# Antibody mutations against an FCP1 homology domain-containing protein

The target was an FCP1 homology domain-containing protein from Desulfomicrobium baculatum.

Target sequence (residues unprefixed): MIDRMDVIALDLEGTLISDAESQRPRPGLRKFLVACKKMAGRVVMFTAVKEDRFRAVARSLVNRRYVPPWFENMEYISWSGFKKDLRFIPRANPELAVLVDDYPDFVLSEQVHRWIKVESFQSPYSCYDTELSRVLKILEQMNE

Starting antibody Fv (heavy chain H: and light chain L:, each numbered sequentially): VH: EVKLVESEGGLVQPGSSMKFSCTASGFIFADYEMAWVRQVPGKGLEWVANISGISSKPDYLDSLKSRFIISRDNAKNILYLQMSSLKSEDTATYYCARQFSTSGFAYWGQGTTLTVSS VL: DIVMTQSQKFMSTSVGDRVSVTCKASQNIVKFLAWYQQKPGQSPKALIYSATKRFSGVPDRFTGSGSGTDFTLTINNVQSEDLAYFCQQDNLQSSTFGGGTKLEIK

Co-folded model of the target and the binder:
């Protein structure tokens, strides 16, 4: 059985951080990103936040030591329309890609088996939030 | 304070060319996608083009992309719209706008009017 | 192309009233919808993004609701000025605007 993943596609707002304006890191963010990078050949940004804004937010998060230095320069997925179709990821097999996202309406119905749902990170923000740890365990199980 | 100031408008004949500029201040210009939106009398608002920040990658309304060129100078904080082969239907108020982090335009200039009349 | 329809071109109201401005998308746009206010002779002012979230500095008397194809801007405590309200969709590559709704204050 081949159930590994070549690509981990990460949402930004509500998944890794609060939103692009407030930029609150979710508890465990740095550890989660380090672990994802060890697990998959590619870790990519798949967000509705425009690339230039993502780069600026990422630069701020790196400077504040909430994320690894590579986060600022990670691959950003260019996409359009209203669904985060894994086929937007260049040179990737959608059946070997995983989407980590808090917003179900972005997920194509035929790709739900490749989606890891995250509870949205929103106000009031809890320092006891453990969603990234839960997601990491799921990713580890998929990667065996 | 975010400010967007368009260059002076004008009256031109059909077939002419015109270039608008928009001077930006109060934010890191290169960090933001910028856009031109026009308002045609009696027809409301119409998106013309946008351009990404550092990469300066443009996208256009399909009907305009053969005649209009959006560009930016990130060192001078200036957004441009070069318009050629102008037609009477290009008569409008043109707004410089800053894209929000996801969708929508958080900040708008005061607008500049182009009149294309024979 | 995605068409944004604001079926009510004009709405009569009075200062202090609660009004709802509607916008319908020709296809599912999820939450990629913004609302703008425009006074005569002025540029648009941003009110709502992502269907329900207020831009910084926008009073809480403006509330956005809806998702998919049907969206509403609710305006509480209407002020004494004639104003137009526009919706906009943005699919991360291009955008289209609704035709607008003008409030006429009695």
């Amino acid at each position: 059985m081949i159930d590994r993943m070549d690509v981990i596609a990460l949402d930004l707002e509500g998944t890794l951080i609060s939103d692009a304006e407030s930029q609150r890191p979710r508890p465990g963010l740095r550890k989660f990103l380090v672990a994802c990078k060890k697990m998959a050949g590619r870790v990519v940004m798949f967000t509705a936040v425009k690339e230039d804004r993502f780069r600026a937010v990422a630069r701020s998060l790196v400077n504040r030591r909430y994320v690894p230095p590579w986060f600022e320069n990670m691959e950003y997925i260019s996409w359009s329309g209203f669904k985060k179709d894994l086929r937007f990821i260049p040179r990737a097999n959608p059946e070997l890609a995983v989407l980590v996202d808090d917003y179900p309406d972005f997920v194509l119905s035929e790709q739900v088996h490749r989606w890891i749902k995250v509870e949205s990170f929103q106000s009031p923000y809890s320092c006891y939030d453990t969603e990234l740890s839960r997601v990491l365990k799921i990713l580890e199980q998929m990667n065996e | 304070e975010v400010k967007l100031v368009e260059s002076e408008g004008g009256l031109v004949q059909p077939g002419s060319s015109m270039k608008f500029s928009c001077t930006a201040s109060g934010f890191i210009f290169a960090d933001y996608e910028m856009a031109w939106v026009r308002q045609v009398p009696g027809k409301g608002l119409e998106w013309v083009a946008n351009i990404s920040g550092i990469s300066s990658k443009p996208d256009y309304l399909d009907s305009l992309k053969s005649r209009f060129i959006i560009s930016r100078d990130n060192a001078k904080n200036i957004l441009y719209l070069q318009m050629s082969s102008l037609k009477s239907e290009d008569t409008a108020t043109y707004y410089c706008a800053r894209q929000f982090s996801t969708s929508g335009f958080a900040y708008w200039g005061q607008g500049t009017t182009l009149t294309v009349s024979s | 192309d995605i068409v944004m329809t604001q079926s009510q071109k004009f709405m009569s109201t009075s200062v202090g009233d609660r009004v709802s401005v509607t916008c319908k998308a020709s296809q599912n746009i999820v939450k990629f919808l913004a609302w703008y206010q425009q006074k005569p002779g002025q540029s648009p002012k941003a009110l709502i993004y992502s269907a329900t979230k207020r831009f910084s500095g926008v009073p809480d008397r403006f509330t956005g609701s809806g998702s998919g194809t049907d969206f509403t801007l609710t305006i509480n405590n209407v002020q004494s000025e004639d104003l137009a309200y526009f919706c906009q969709q943005d699919n991360l590559q291009s955008s289209t605007f609704g035709g607008g709704t003008k409030l006429e204050i009695k």

All structures and binding outcomes here were computed, and none was checked by experiment.

## H:Gly53 to Gln, H:Ser101 to Thr

Glutamine in place of H:Gly53 and threonine in place of H:Ser101 were predicted to be very harmful. In the starting design, H:Gly53 in CDR-H2 made a backbone hydrogen bond to Asp52, while H:Ser101 in CDR-H3 bonded backbone to backbone with Lys50 and lay against Arg53. The variant could not be placed reliably. Larger side chains may have crowded these close approaches, and the starting design remained the template.

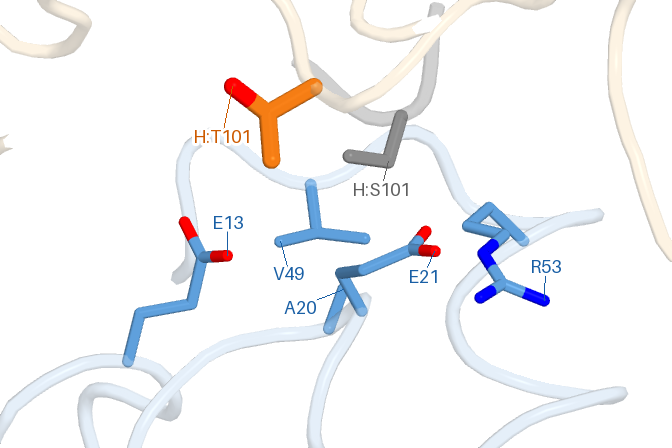
Threonine in place of H:Ser101 near Glu21, Val49 and Arg53, with the old side chain gray, the new one orange and target residues blue. In every panel, a dashed line is a polar contact in that particular model; the text counts only contacts that most of the models share.

## H:Asp31 to Tyr, H:Glu33 to Ser, H:Ser52 to Asp

Predicted affinity fell steeply with tyrosine in place of H:Asp31, serine in place of H:Glu33 and aspartate in place of H:Ser52. The two CDR-H1 acids had formed salt bridges with Arg59 and Lys50, respectively. Removing both while adding negative charge beside Asp52 plausibly explained why no dependable binding geometry emerged.

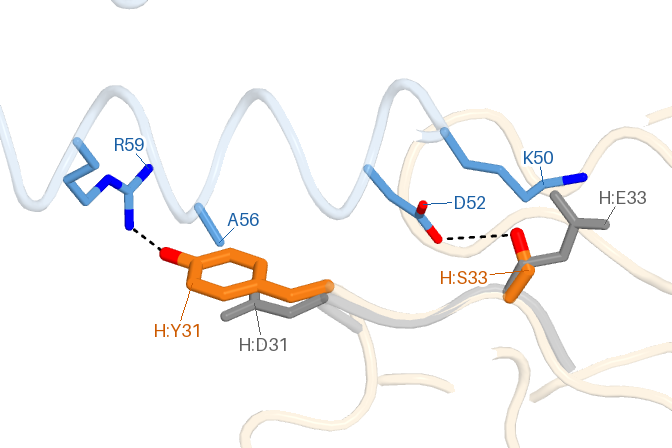
Tyrosine at H:31 and serine at H:33, with Lys50, Asp52, Ala56 and Arg59.

## H:Ala30 to Leu, H:Gln99 to Glu, L:Lys31 to Tyr

With leucine in place of H:Ala30, glutamate in place of H:Gln99 and tyrosine in place of L:Lys31, the variant was expected to be a much stronger binder. H:Gln99 had merely rested against Lys50, whereas the similarly sized but charged glutamate formed a salt bridge. In CDR-L1, tyrosine kept the contact with Tyr103 and also reached Phe106. H:Leu30 only grazed Asp52, and H:Ser101 gained a hydrogen bond to Glu21. All three mutations entered the template, their separate contributions unresolved.

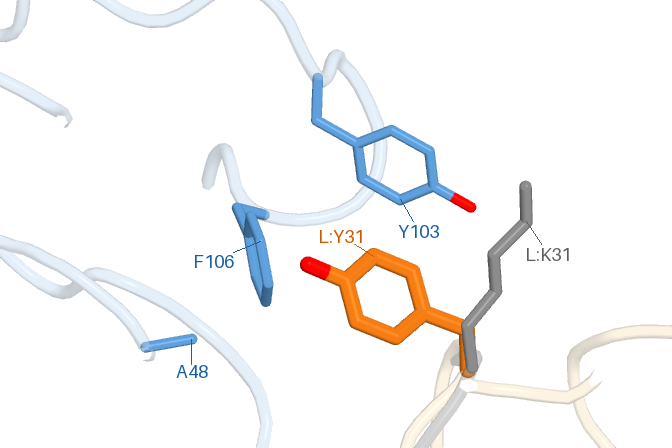
Tyrosine at L:31, with Ala48, Tyr103 and Phe106.

## H:Gly53 to Met, H:Phe100 to Met, H:Ser101 to Gly

Methionine in place of both H:Gly53 and H:Phe100, with glycine in place of H:Ser101, was predicted to destabilize the complex severely. H:Met53 traded the backbone bond to Asp52 for side-chain contact with Asp52 and Arg53, and H:Met100 still met Glu21. Glycine lost the serine's hydrogen bonds to Glu21, Lys50 and Arg53. The antibody shifted, and new bonds elsewhere apparently failed to compensate.

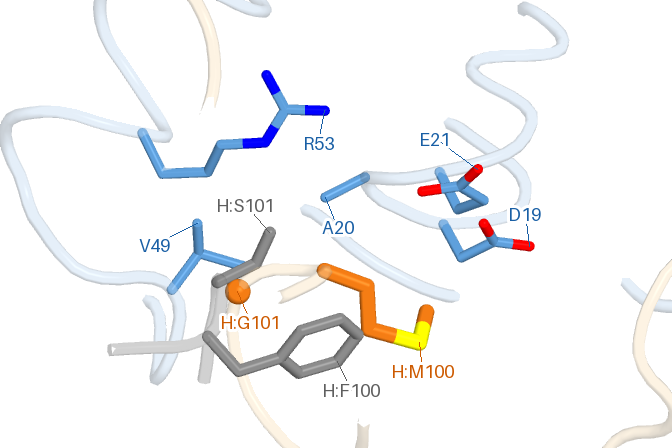
Glycine at H:101 and methionine at H:100, with Glu21, Val49 and Arg53.

## H:Gly53 to His, L:Val30 to Lys

The predicted effect of histidine in place of H:Gly53 and lysine in place of L:Val30 was strongly negative. The valine had nestled against Phe82 and Tyr103, and the variant's position on the target was uncertain. Each replacement of H:Gly53 had now accompanied a large predicted loss, suggesting little room there, though none had been tested alone.

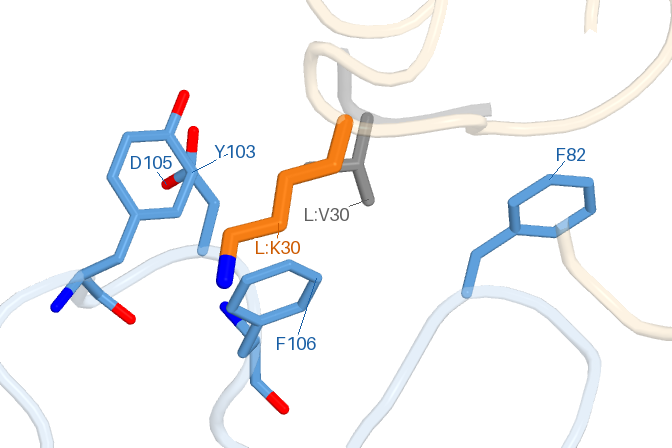
Lysine at L:30, laid onto the template's pose, with Phe82, Tyr103, Asp105 and Phe106.

## H:Asp31 to Pro, H:Phe100 to Tyr, L:Leu92 to Ala

Proline in place of H:Asp31, tyrosine in place of H:Phe100 and alanine in place of L:Leu92 gave a much weaker predicted binder. Proline still touched Ala56 but could not pair with Arg59, and in CDR-L3 the short alanine no longer reached Trp79. H:Tyr100 stayed against Glu21, while H:Ser101 lost its bonds to Glu21 and Lys50. Any of these losses could have mattered.

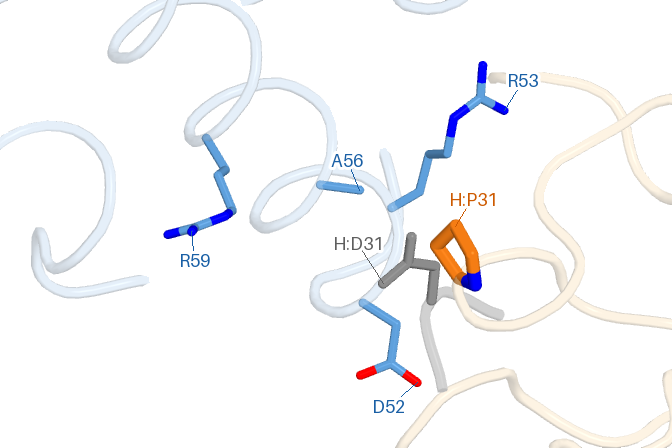
Proline at H:31, with Asp52, Arg53, Ala56 and Arg59.

## H:Leu30 to Ile, H:Tyr32 to Gly, H:Phe100 to Met

Isoleucine in place of H:Leu30, glycine in place of H:Tyr32 and methionine in place of H:Phe100 sharply lowered predicted affinity. H:Leu30 had been peripheral, but the rings of H:Tyr32 and H:Phe100 had covered Arg53 and Glu21. Aromatic faces suit the long side chains of such residues, and removing both may have been why the complex could not be modelled with confidence.

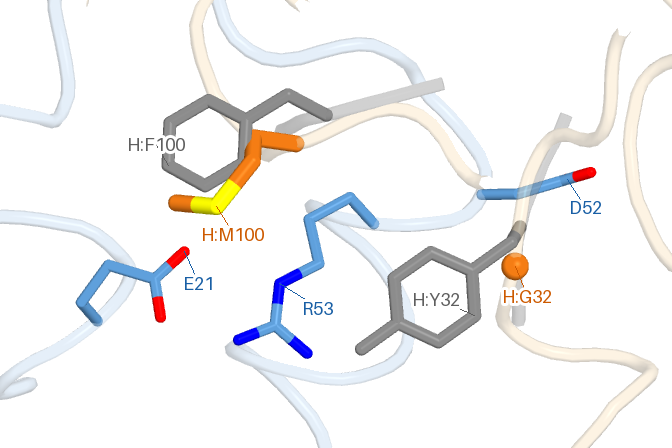
Methionine at H:100 and glycine at H:32, with Glu21, Asp52 and Arg53.

## H:Ser52 to Thr, H:Ile54 to Phe, H:Phe100 to Tyr

A variant with threonine in place of H:Ser52, phenylalanine in place of H:Ile54 and tyrosine in place of H:Phe100 was expected to bind far more weakly. Locally, little was lost: H:Thr52 still skimmed Asp52, H:Phe54 kept its backbone bond to Asp52 and its contact with Arg55, and H:Tyr100 met Glu21. H:Ser101, however, again let go of Glu21 and Lys50, hinting that CDR-H3 had been unseated.

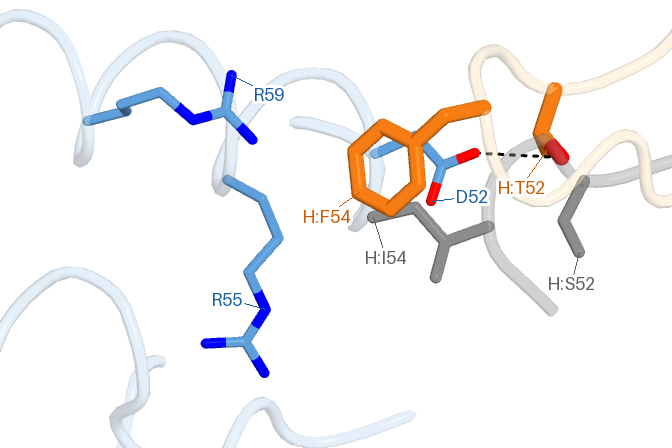
Phenylalanine at H:54 and threonine at H:52, with Asp52, Arg55 and Arg59.

## H:Thr102 to Ile, L:Ile29 to Leu

Isoleucine in place of H:Thr102 and leucine in place of L:Ile29 were together predicted to be highly harmful. The CDR-H3 residue moved its contact from Val49 to Ala48, and the CDR-L1 residue stayed against Phe82. Such small contact changes did not explain the outcome.

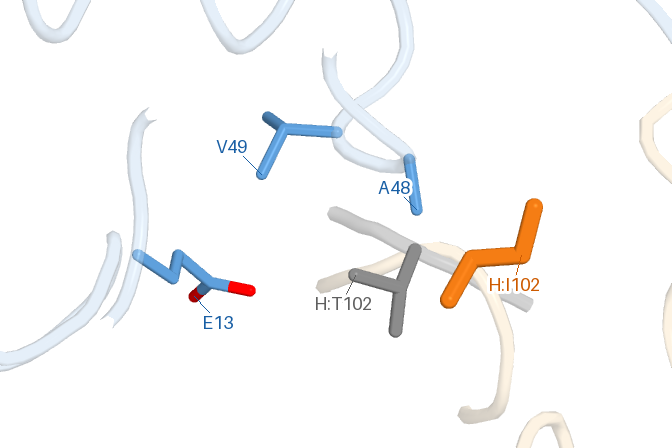
Isoleucine at H:102, with Glu13, Ala48 and Val49.

## L:Asp90 to Glu, L:Asn91 to Ile

With glutamate in place of L:Asp90 and isoleucine in place of L:Asn91, predicted affinity dropped a long way. The longer acid preserved the salt bridge from CDR-L3 to Lys50. Isoleucine kept contact with Phe82 but lost the backbone bond to Gly81. The antibody moved and H:Ser101 lost its bonds to Glu21 and Lys50, so preserving charge was apparently insufficient without the original geometry.

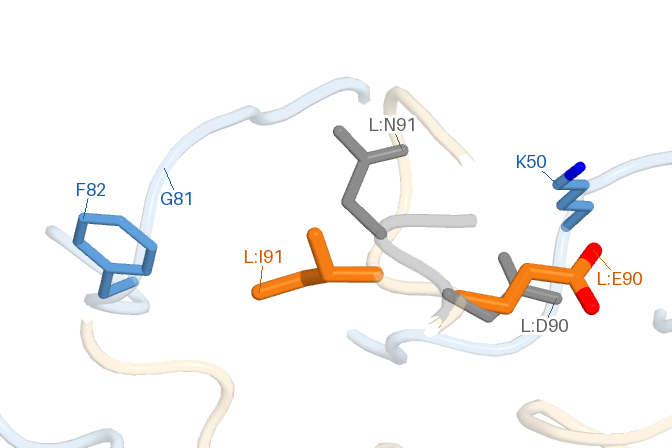
Isoleucine at L:91 and glutamate at L:90, with Lys50, Gly81 and Phe82, the template laid onto the new pose.

## H:Glu99 to Gln, H:Phe100 to Tyr, L:Tyr31 to Pro

Glutamine in place of H:Glu99, tyrosine in place of H:Phe100 and proline in place of L:Tyr31 had a negative predicted effect. Proline still touched Tyr103 and Phe106, and H:Tyr100 added a hydrogen bond to Asp19. The neutral glutamine gave up the Lys50 salt bridge, a likely contributor, and H:Ser101 no longer lay against Arg53.

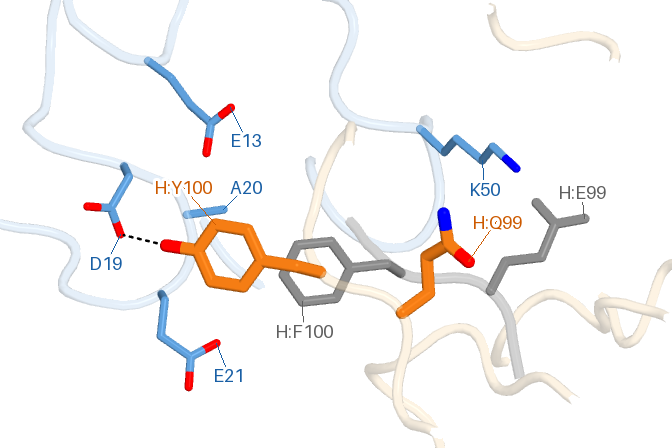
Tyrosine at H:100 and glutamine at H:99, with Asp19, Glu21 and Lys50.

## H:Phe100 to Tyr, L:Phe32 to Thr, L:Asn91 to Thr

Tyrosine in place of H:Phe100, with threonine in place of both L:Phe32 and L:Asn91, was predicted to destabilize the complex greatly. L:Phe32 in CDR-L1 had touched Ala48, Phe82 and Phe106, and threonine, probably too short, held none of them. H:Tyr100 remained on Glu21, but L:Thr91 lacked the Gly81 bond and the bridge from H:Glu99 to Lys50 disappeared.

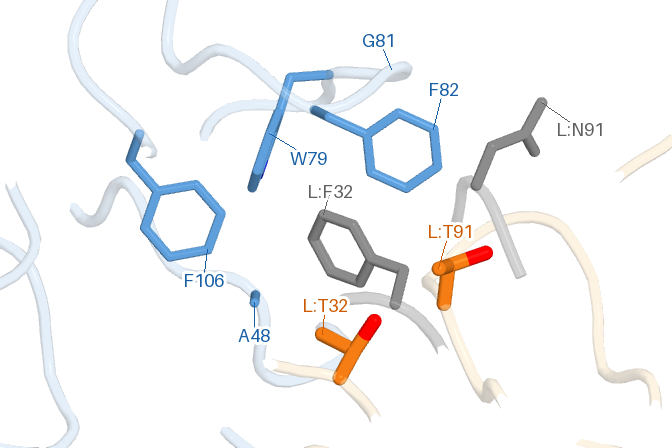
Threonines at L:32 and L:91, with Ala48, Gly81, Phe82 and Phe106.

## H:Ile54 to Val, L:Phe32 to Leu, L:Gln93 to Lys

Valine in place of H:Ile54, leucine in place of L:Phe32 and lysine in place of L:Gln93 were jointly predicted to be helpful. Leucine lost Ala48 but, unlike threonine, still reached Phe82 and Phe106, suggesting that hydrophobic bulk could serve without a ring. Valine gave up Arg55 while keeping the backbone bond to Asp52, and L:Lys93, like its predecessor, only brushed Ser80. The contacts did not account for the gain. This variant became the template.

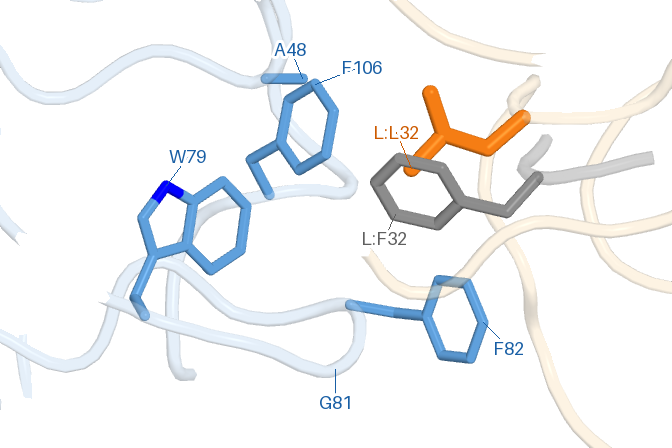
Leucine at L:32, with Ala48, Phe82 and Phe106.

## H:Ser56 to Gln, L:Tyr31 to Lys

Glutamine in place of H:Ser56 and lysine in place of L:Tyr31 were predicted to be harmless, with no real gain. Neither residue at H:56 engaged the target steadily, and lysine touched Tyr103 and Phe106 as tyrosine had. The tyrosine thus seemed dispensable, pointing indirectly to H:Glu99 as the likelier source of the earlier large improvement. The template was unchanged.

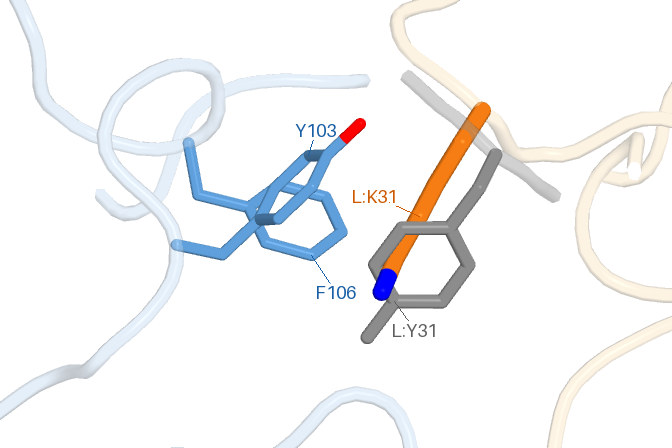
Lysine at L:31, with Tyr103 and Phe106.

## H:Ser55 to Thr, H:Ser56 to Gly

Predicted affinity rose with threonine in place of H:Ser55 and glycine in place of H:Ser56. Neither CDR-H2 serine had held the target, and of the replacements only threonine came close, grazing Glu51. Nearby, H:Glu33 and H:Ser52 gained hydrogen bonds to Asp52, and H:Val54 settled against Glu51. Glycine's backbone freedom may have helped the loop fit this helix. Both mutations were carried into the template.

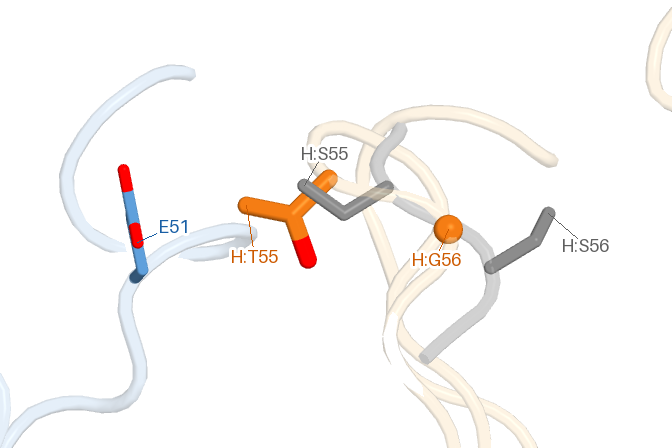
Threonine at H:55 and glycine at H:56, with Glu51.

## H:Ser52 to Asn, H:Ser101 to Pro, L:Tyr49 to Thr

Asparagine in place of H:Ser52, proline in place of H:Ser101 and threonine in place of L:Tyr49 produced a weaker predicted binder. Asparagine kept the Asp52 hydrogen bond, and proline kept the Lys50 backbone bond while adding contact with Ala20 and Glu21. However, the framework residue L:49 lost its light touch on Glu21, H:Phe100 left Glu21, and H:Val54 left Glu51. Proline may have displaced its neighbor.

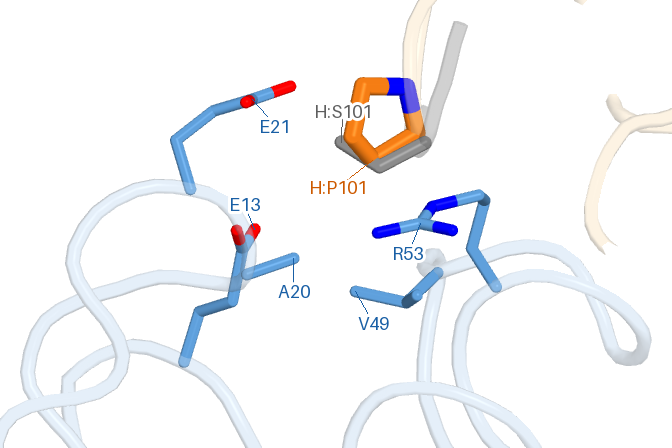
Proline at H:101, with Ala20, Glu21, Val49 and Arg53.

## H:Ser101 to Ile, L:Leu92 to Tyr

Isoleucine in place of H:Ser101 and tyrosine in place of L:Leu92 were predicted to be harmful. Isoleucine retained the Lys50 backbone bond but exchanged Arg53 for Ala20, Glu21 and Val49. Tyrosine kept the leucine's contacts with Ala48, Lys50 and Trp79, reached Ser80 and hydrogen-bonded to the Ala48 backbone. The richer contacts left the decline unexplained.

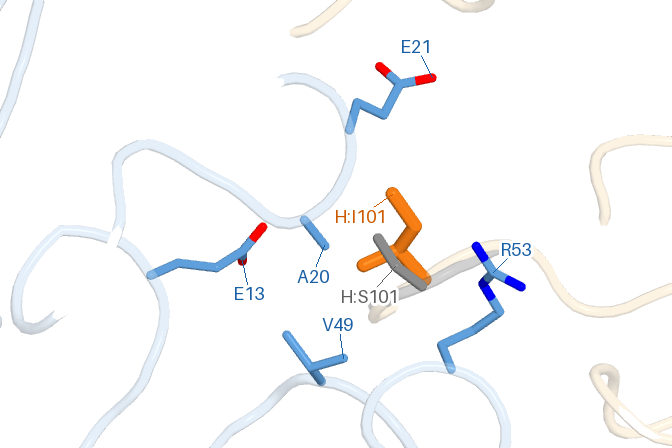
Isoleucine at H:101, with Ala20, Glu21, Val49 and Arg53.

## The final design and what the target wanted

The best design was the template that introduced H:Thr55 and H:Gly56. It also carried H:Leu30, H:Val54, H:Glu99, L:Tyr31, L:Leu32 and L:Lys93. Its interface was modelled with confidence, and it was expected to be a much stronger binder than the starting antibody.

Final sequence: VH: EVKLVESEGGLVQPGSSMKFSCTASGFIFLDYEMAWVRQVPGKGLEWVANISGVTGKPDYLDSLKSRFIISRDNAKNILYLQMSSLKSEDTATYYCAREFSTSGFAYWGQGTTLTVSS VL: DIVMTQSQKFMSTSVGDRVSVTCKASQNIVYLLAWYQQKPGQSPKALIYSATKRFSGVPDRFTGSGSGTDFTLTINNVQSEDLAYFCQQDNLKSSTFGGGTKLEIK

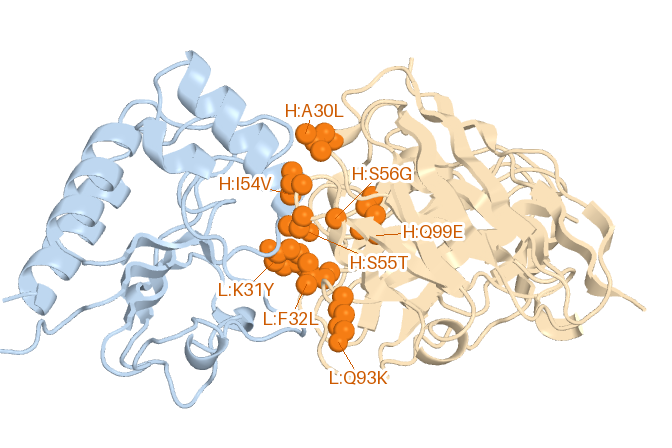
The final complex, with the target pale blue, the antibody pale orange and side chains differing from the start as orange spheres.

Because mutations came in groups, preferences at single positions remained inferences. The predictions favored acids facing the target's basic residues: H:Glu99 and L:Asp90 at Lys50, and H:Asp31 at Arg59. They also favored close backbone hydrogen bonds, from H:Ser101 to Lys50, L:Asn91 to Gly81, and H:Gly53 and H:Val54 to Asp52, with a small hydroxyl side chain at H:52.

Nonpolar side chains suited the target's aromatic residues, with L:Ile29, L:Val30 and L:Leu32 against Phe82, Tyr103 and Phe106, and L:Leu92 against Trp79. Aromatic rings at H:32 and H:100 covered Arg53 and Glu21, while L:31 accepted either tyrosine or lysine.

The predictions argued against enlarging H:Gly53, replacing H:Ser101 or H:Phe100, removing the salt-bridging acids, adding an acid beside Asp52, or shrinking L:32 or L:92 until they no longer reached their aromatic partners.